The target was a tyrosine-specific protein phosphatase domain-containing protein from Nitrospirota, possibly just one domain of it.

Target sequence: MHFITDSLLVGNLEDAQKPPPFIHGMLIVAEEREVKPAPGFIHERVPLKEFGEADPLDVQKAIEWLERQPPSHQLMVCCRAGMGRSVSMVIAYLCCVKGMSYVDAVQLLKARRPGATPLPGLERTIKKVQQLRQARASQSHGHPQADEAGRNRAEGPDSR

Starting minibinder: QNYVPLRVPVKVPDDAPPVFDGEALVRLRDGRTVTVPGVVVRDPDTGRWFVRFRLPEDEYAQVEEVTLQ

Predicted starting complex, target first:
Amino acid sequence: MHFITDSLLVGNLEDAQKPPPFIHGMLIVAEEREVKPAPGFIHERVPLKEFGEADPLDVQKAIEWLERQPPSHQLMVCCRAGMGRSVSMVIAYLCCVKGMSYVDAVQLLKARRPGATPLPGLERTIKKVQQLRQARASQSHGHPQADEAGRNRAEGPDSR
Amino acid sequence: QNYVPLRVPVKVPDDAPPVFDGEALVRLRDGRTVTVPGVVVRDPDTGRWFVRFRLPEDEYAQVEEVTLQ
């Protein structure tokens, strides 16, 4: 496992099975394995394919979970080897949540995690995630039709 | 030598001050025990207690247990 920032680490599935006690929570992004943390241990699972582009909706789910955690928590993002999927989610977090440029985020990951290899098309995927986040922010702060009885563009409230 | 900051949940008596000096007793996977100077802090947002201390970058992955002395 390696620290990327003071609050974020990347690791492999072996690290996830027996995390050191400073790891307050884990994000597991490997689709091929479930990890059962101890009862009460903070965790989330976002299954990603090992070899391919990540779905922007899955990336948004992963980085949103990281964003919700208290700043005092040290969190580990894990995939099988801790070099592709986990690194890519931390890069996406740095870009989308912390406003870091893609080039700088990749450089930081490679400096902190030897052998870091971001998923294919990650920069393009991150741009799509930024657009998703911008659209959600506009819906929350605009003149929302979704606040009117929970309807958005629904034709009728009783259609099921 | 490079050091990393660690924050480990600990149990602290209810009457303790919100910040105080404490020593972390660190047990490593190889069975060694080291005593490290630290600061015990109550997180004001969550009410949880952590001991904050630093370890070398080649040791922190070996931490198995941390207790407050």
């Amino acid at each position: 496992m390696h620290f990327i920032t003071d609050s974020l680490l990347v690791g492999n599935l072996e690290d996830a099975q027996k995390p050191p006690p400073f790891i307050h929570g884990m994000l597991i992004v490997a689709e091929e394995r479930e990890v059962k943390p101890a009862p009460g241990f903070i965790h989330e699972r976002v299954p990603l394919k090992e070899f391919g582009e990540a779905d922007p909706l899955d990336v948004q789910k992963a980085i949103e979970w990281l964003e919700r955690q208290p700043p005092s928590h040290q969190l580990m993002v894990c995939c099988r080897a801790g070099m592709g999927r986990s690194v890519s989610m931390v890069i996406a977090y740095l870009c989308c949540v912390k406003g870091m440029s893609y080039v700088d985020a990749v450089q930081l990951l490679k400096a902190r995690r030897p052998g870091a290899t971001p998923l294919p098309g990650l920069e393009r995927t991150i741009k799509k995630v930024q657009q998703l986040r911008q659209a959600r922010a506009s819906q929350s702060h605009g003149h929302p039709q979704a606040d009117e009885a929970g309807r958005n563009r629904a034709e009728g409230p009783d259609s099921r | 030598q490079n050091y990393v900051p660690l924050r480990v949940p600990v149990k602290v008596p209810d009457d303790a001050p919100p910040v105080f000096d404490g020593e972390a007793l660190v047990r490593l996977r190889d069975g060694r025990t080291v005593t490290v100077p630290g600061v015990v802090v109550r997180d004001p947002d969550t009410g949880r207690w952590f001991v904050r201390f630093r370890l070398p970058e080649d040791e922190y992955a070996q931490v198995e247990e941390v207790t407050l002395q």

All structures and outcomes here were computed, and none was measured in an experiment.

The first step was R7K, in the binder's first strand. The side chain of R7 hydrogen-bonded to the target's S7 and to the backbone of D6 and S72. The residue also lay against S72 and Q74 and made a backbone hydrogen bond to Q74. According to the prediction, the variant bound worse than the starting design, which remained the incumbent. Lysine kept only the Q74 contacts. Positive charge alone was apparently not enough: arginine's broad guanidinium group can reach several hydrogen-bond acceptors at once.

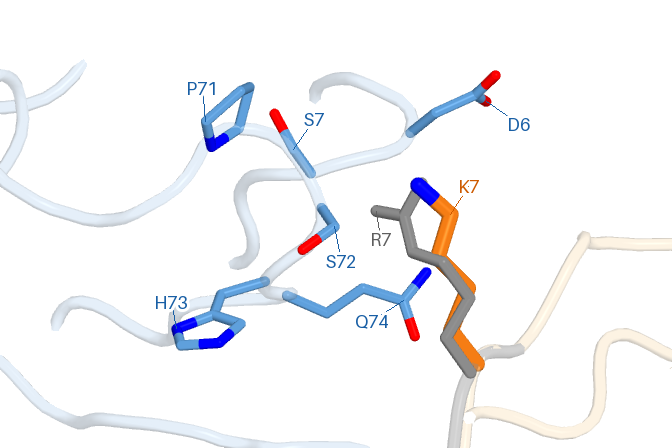
R7K beside target D6, S7 and P71 to Q74, with the old side chain in gray, the new one in orange and target residues in blue. The close-ups each come from a single predicted structure, whose polar contacts are dashed; a bond that most other predictions lack is treated as absent in the text.

R29W changed a binder loop residue that hydrogen-bonded to the backbone of the target's K18. Against the incumbent, it likely tied on binding and was not adopted. Tryptophan made no lasting contact with the target, which suggested that this hydrogen bond could be spared.

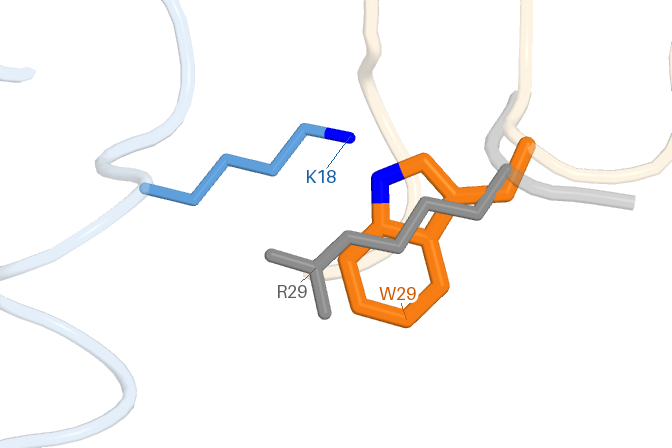
R29W beside target K18.

R7I put a β-branched hydrocarbon in place of the arginine that bonded to the target's D6, S7 and S72. This form was predicted to perform far worse than the incumbent. No reliable bound arrangement emerged, plausibly because isoleucine had neither the reach nor the donors to engage those loops.

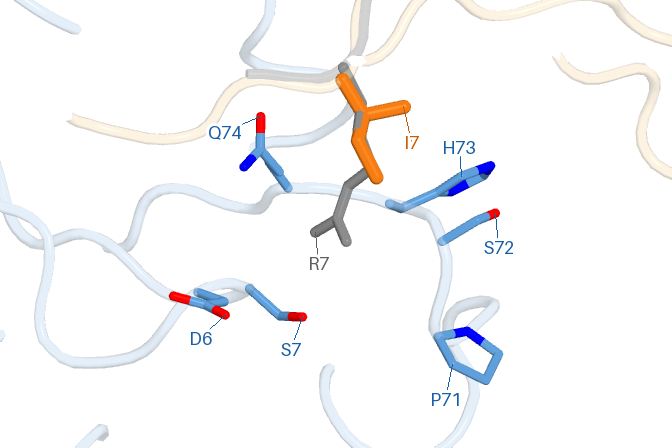
R7I laid onto the earlier design's pose, with target D6, S7 and P71 to Q74.

E64P, in the binder's fifth strand, replaced a glutamate that formed a salt bridge with the target's K18. The variant was expected to bind far worse, and the complex could not be modelled with confidence. Besides removing the charge, proline lacks a backbone NH and restricts the chain, so damage to the strand was a likely cause.

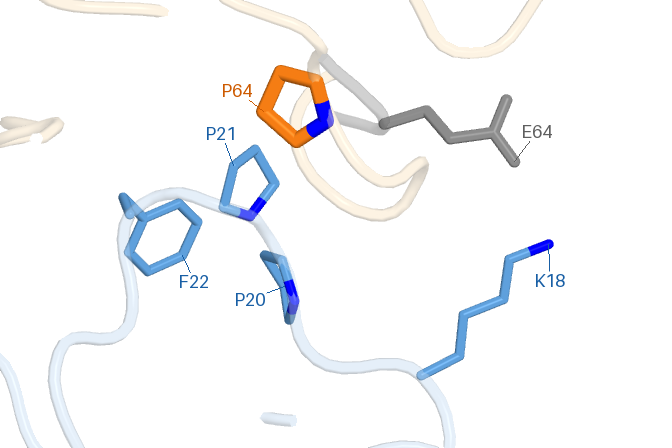
E64P near target K18, P20, P21 and F22.

P9T altered a first-strand proline that only grazed the target's P21 and H24. For predicted binding, it was very harmful and was dropped. No dependable pose was found. Such faint contacts did not explain the loss, though the rigid ring may have held the strand in shape.

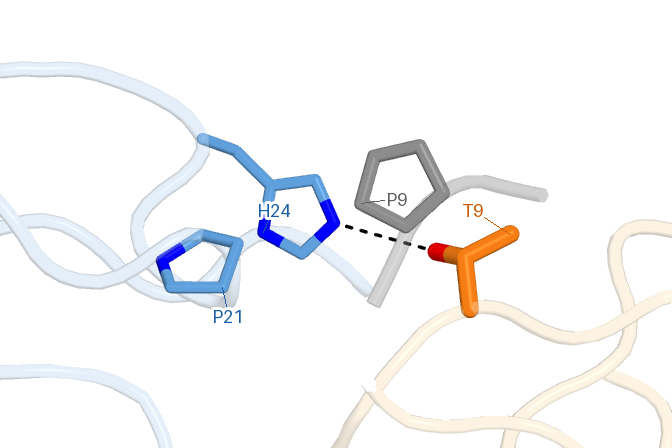
P9T near target P21 and H24.

R7Y exchanged the arginine, with its bonds to the target's D6, S7 and S72, for an aromatic side chain. According to the prediction, the variant bound far worse than the incumbent. Its placement on the target was uncertain. A stiff ring tipped with a hydroxyl probably could not stand in for a flexible chain ending in several donors.

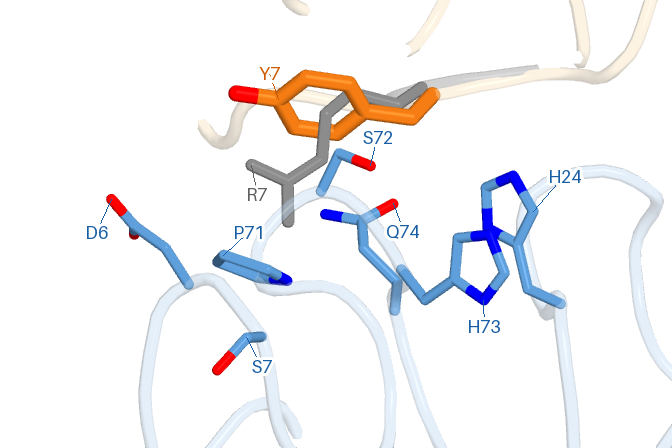
R7Y among target D6, S7, H24 and P71 to Q74.

R48H shortened a residue in the binder's fourth strand that hydrogen-bonded to the target's H24. Against the incumbent, it likely won on binding, and it was carried forward. H48 had no steady contact with the target, so no new interaction accounted for the gain. Removing a long, positively charged side chain may itself have helped.

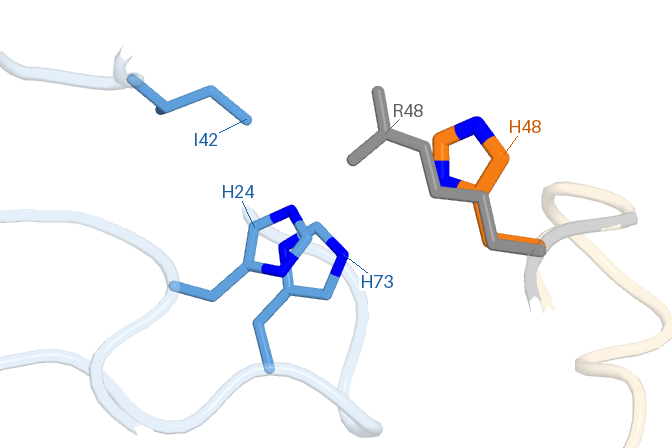
R48H near target H24, I42 and H73.

V8M lengthened a first-strand residue that rested on the target's P21 and F22. The methionine form was predicted to perform far worse than the incumbent. It touched the same residues, leaving the contacts uninformative. Valine's compact shape and preference for strands may have suited this spot better.

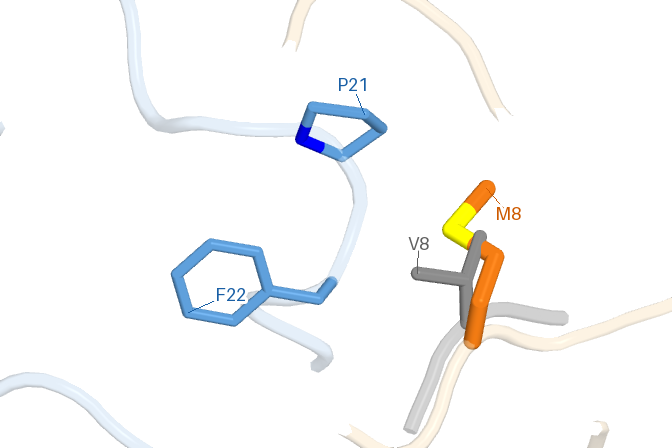
V8M against target P21 and F22.

F50Q made a fourth-strand position polar where phenylalanine had leaned on the target's H24. The variant was expected to bind better, and the incumbent became R48H/F50Q. Q50 hydrogen-bonded to the backbone of the target's S72, while the binder's R7 lost its bond to the D6 backbone and its packing against S72. An amide able to donate to an exposed loop backbone seemed more useful here than an aromatic ring.

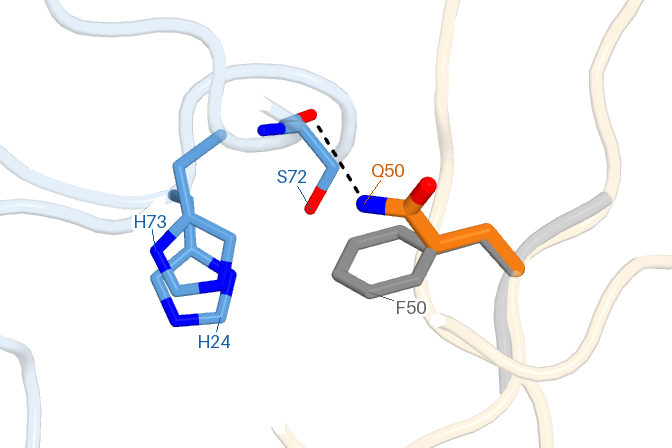
F50Q near target H24, S72 and H73.

H48E placed an acid where the binder's histidine had no persistent partner on the target. For predicted binding, it was inconsequential, and H48 stayed. E48 did form a hydrogen bond to the target's H73. Since histidine and glutamate fared alike, the earlier gain probably owed more to losing arginine than to any particular replacement.

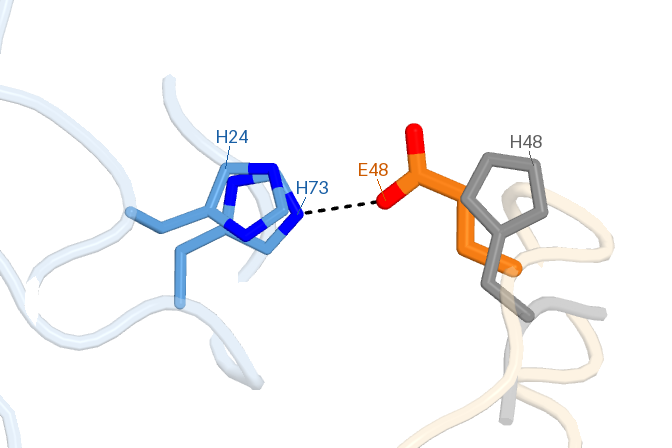
H48E near target H24 and H73.

Q50D replaced the glutamine that bonded to the backbone of the target's S72. According to the prediction, the variant bound worse than the incumbent. D50 made no stable contact, and the binder's R7 lost a hydrogen bond it had by then formed to the target's P71 backbone. Aspartate is shorter and normally cannot donate a hydrogen bond, which fitted the view that this position needed a donor with reach.

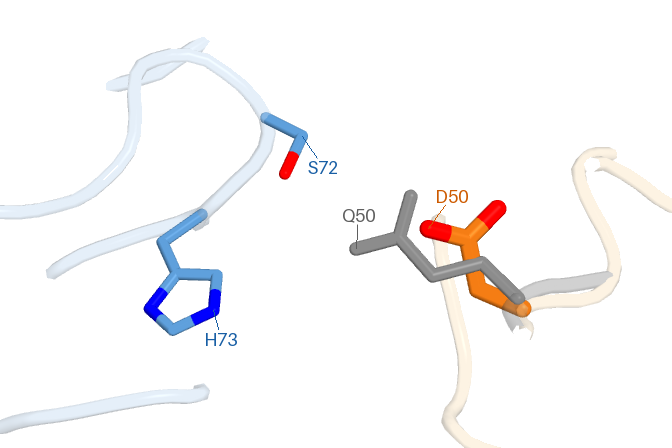
Q50D near target S72 and H73.

E64N swapped the fifth-strand glutamate, still salt-bridged to the target's K18, for a neutral amide. Against the incumbent, it likely won on binding, making R48H/F50Q/E64N the new incumbent. N64 merely brushed the target's P21, so the contacts did not explain the gain. The salt bridge was evidently dispensable, which pointed to backbone disruption as proline's problem at this position.

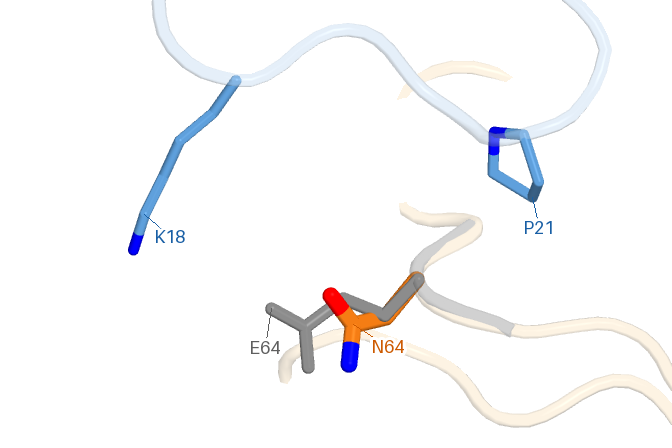
E64N near target K18 and P21.

R7T shortened the arginine, which now hydrogen-bonded to the backbone of the target's P71 and S72 while retaining its Q74 contacts. This form was predicted to perform far worse than the incumbent. Threonine kept the backbone bond to Q74 and touched the target's H24, but the bonds to P71 and S72 vanished, as did the one from the binder's Q50 to S72. Its hydroxyl was probably too close to the main chain to reach that loop.

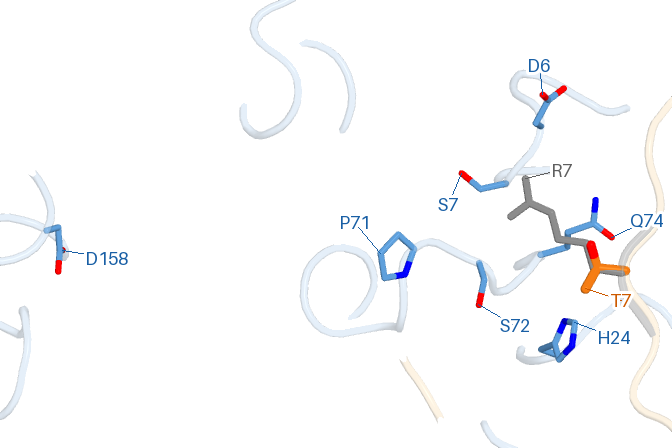
R7T with target D6, S7, H24, P71, S72, Q74 and D158.

R7M offered a long, nonpolar side chain in place of the arginine bonded to the target's P71 and S72. The variant was expected to bind far worse and was rejected. Methionine lay against S72 and Q74 and kept the backbone bond to Q74, but its side chain donated no hydrogen bonds. Length and packing seemed insufficient: lysine had fallen short, and every uncharged replacement had fallen far short.

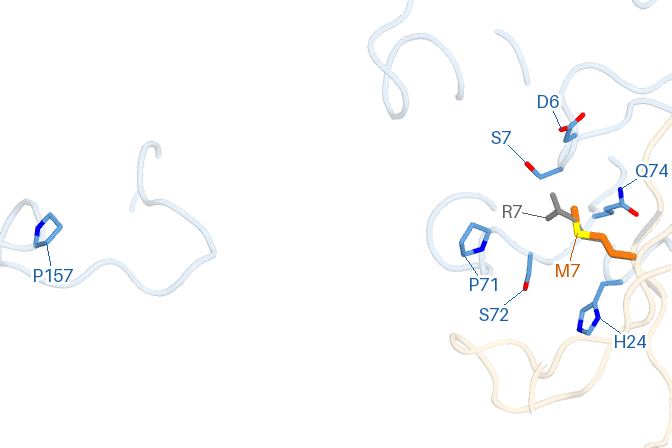
R7M with target D6, S7, H24, P71, S72, Q74 and P157.

Y60F removed the hydroxyl from a binder loop tyrosine that hydrogen-bonded to the backbone of the target's M1 and sat against F3 and F22. For predicted binding, it made little difference, and Y60 was retained. F60 packed against M1, F3 and F22, suggesting that the ring mattered more than the hydrogen bond.

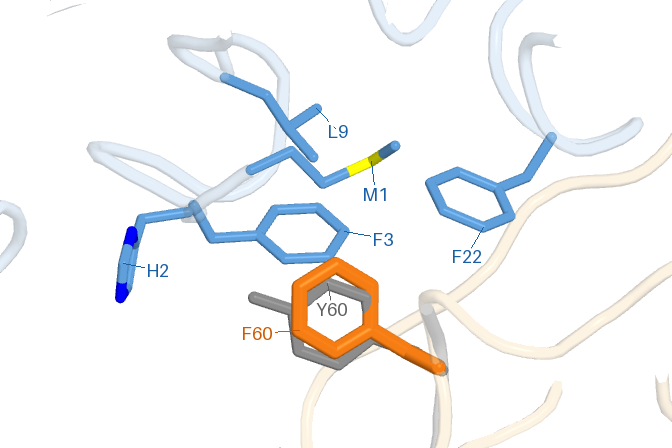
Y60F near target M1, H2, F3, L9 and F22.

L6F enlarged the first-strand leucine that nestled against the target's F3 and F22. According to the prediction, the variant bound far worse than the incumbent. F6 still touched both rings, and the binder's R7 gained a hydrogen bond to the target's S7. However, the binder's Q50 lost its bond to S72 and Y60 lost contact with F22. The extra bulk may have pushed its neighbours out of place.

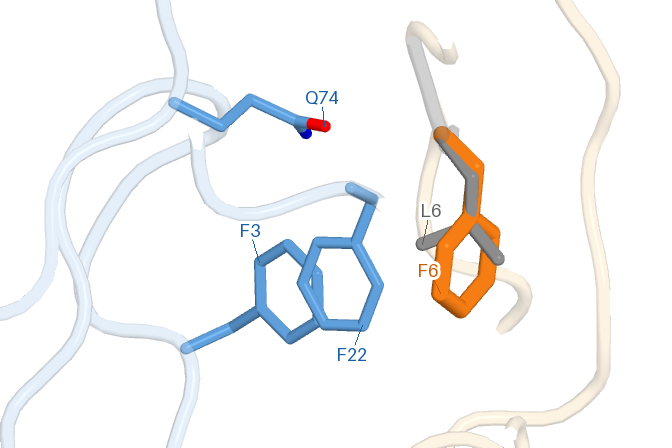
L6F against target F3, F22 and Q74.

L6K introduced a charge where the binder's leucine met the target's F3 and F22. Against the incumbent, it likely lost on binding by a wide margin. No trustworthy pose resulted, probably because a charged amine is costly to bury against aromatic rings. Together with L6F, this suggested a site selective for both size and hydrophobicity.

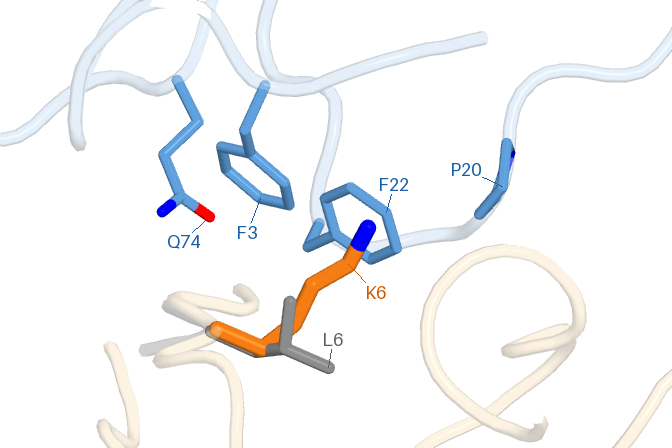
L6K laid onto the earlier design's pose, with target F3, P20, F22 and Q74.

R29K kept the positive charge of the binder loop residue that bonded to the backbone of the target's K18. The lysine form was predicted to perform worse than the incumbent and was not kept. K29 had no lasting target contact. Tryptophan had lost the same bond without penalty, albeit in an earlier design, so the contacts alone did not explain this result.

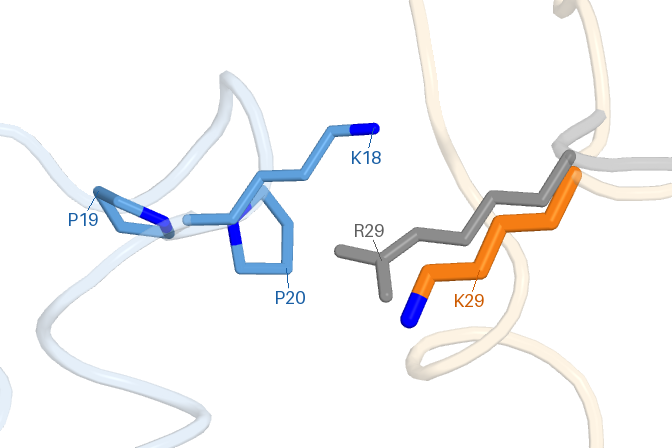
R29K near target K18, P19 and P20.

The best design overall was R48H/F50Q/E64N. It was predicted to bind far better than the starting design, with a confidently modelled interface.

Final sequence: QNYVPLRVPVKVPDDAPPVFDGEALVRLRDGRTVTVPGVVVRDPDTGHWQVRFRLPEDEYAQVNEVTLQ

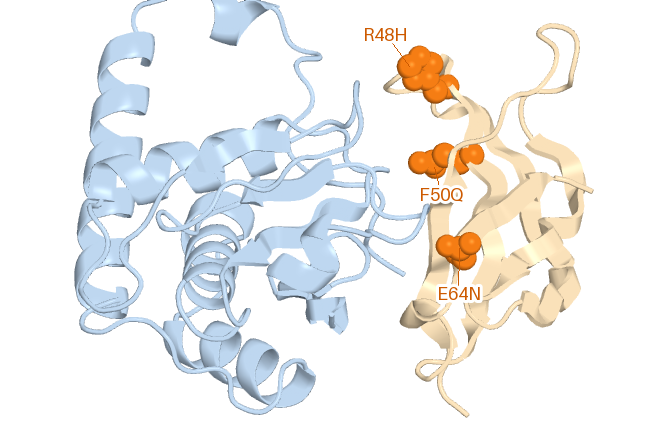
The whole final complex, with the target in pale blue, the binder in pale orange and the side chains that differ from the start as orange spheres.

The predictions favored keeping the binder's first strand intact, with P5 and R7 making backbone hydrogen bonds to the target's Q74. Against the hydrophobic patch of target F3, P21 and F22, they favored modest aliphatic side chains, leucine at binder position 6 and valine at 8, with either tyrosine or phenylalanine at 60. Extra bulk at 6 or 8, charge at 6 and the replacement of P9 with threonine were all strongly disfavored. The binder's V4, D43, T46 and V63 also touched the target but were never varied.

At the target's P71–S72 loop, the predictions favored long hydrogen-bond donors: arginine at binder position 7, which no tested substitute matched, and glutamine at 50 over phenylalanine or aspartate. Elsewhere they favored histidine or glutamate over arginine at 48, asparagine over glutamate at 64, where proline was best avoided, and arginine over lysine at 29. A visible polar contact was a poor guide at those outer positions, since giving up the bond to target H24 and the salt bridge to target K18 each accompanied better predicted binding.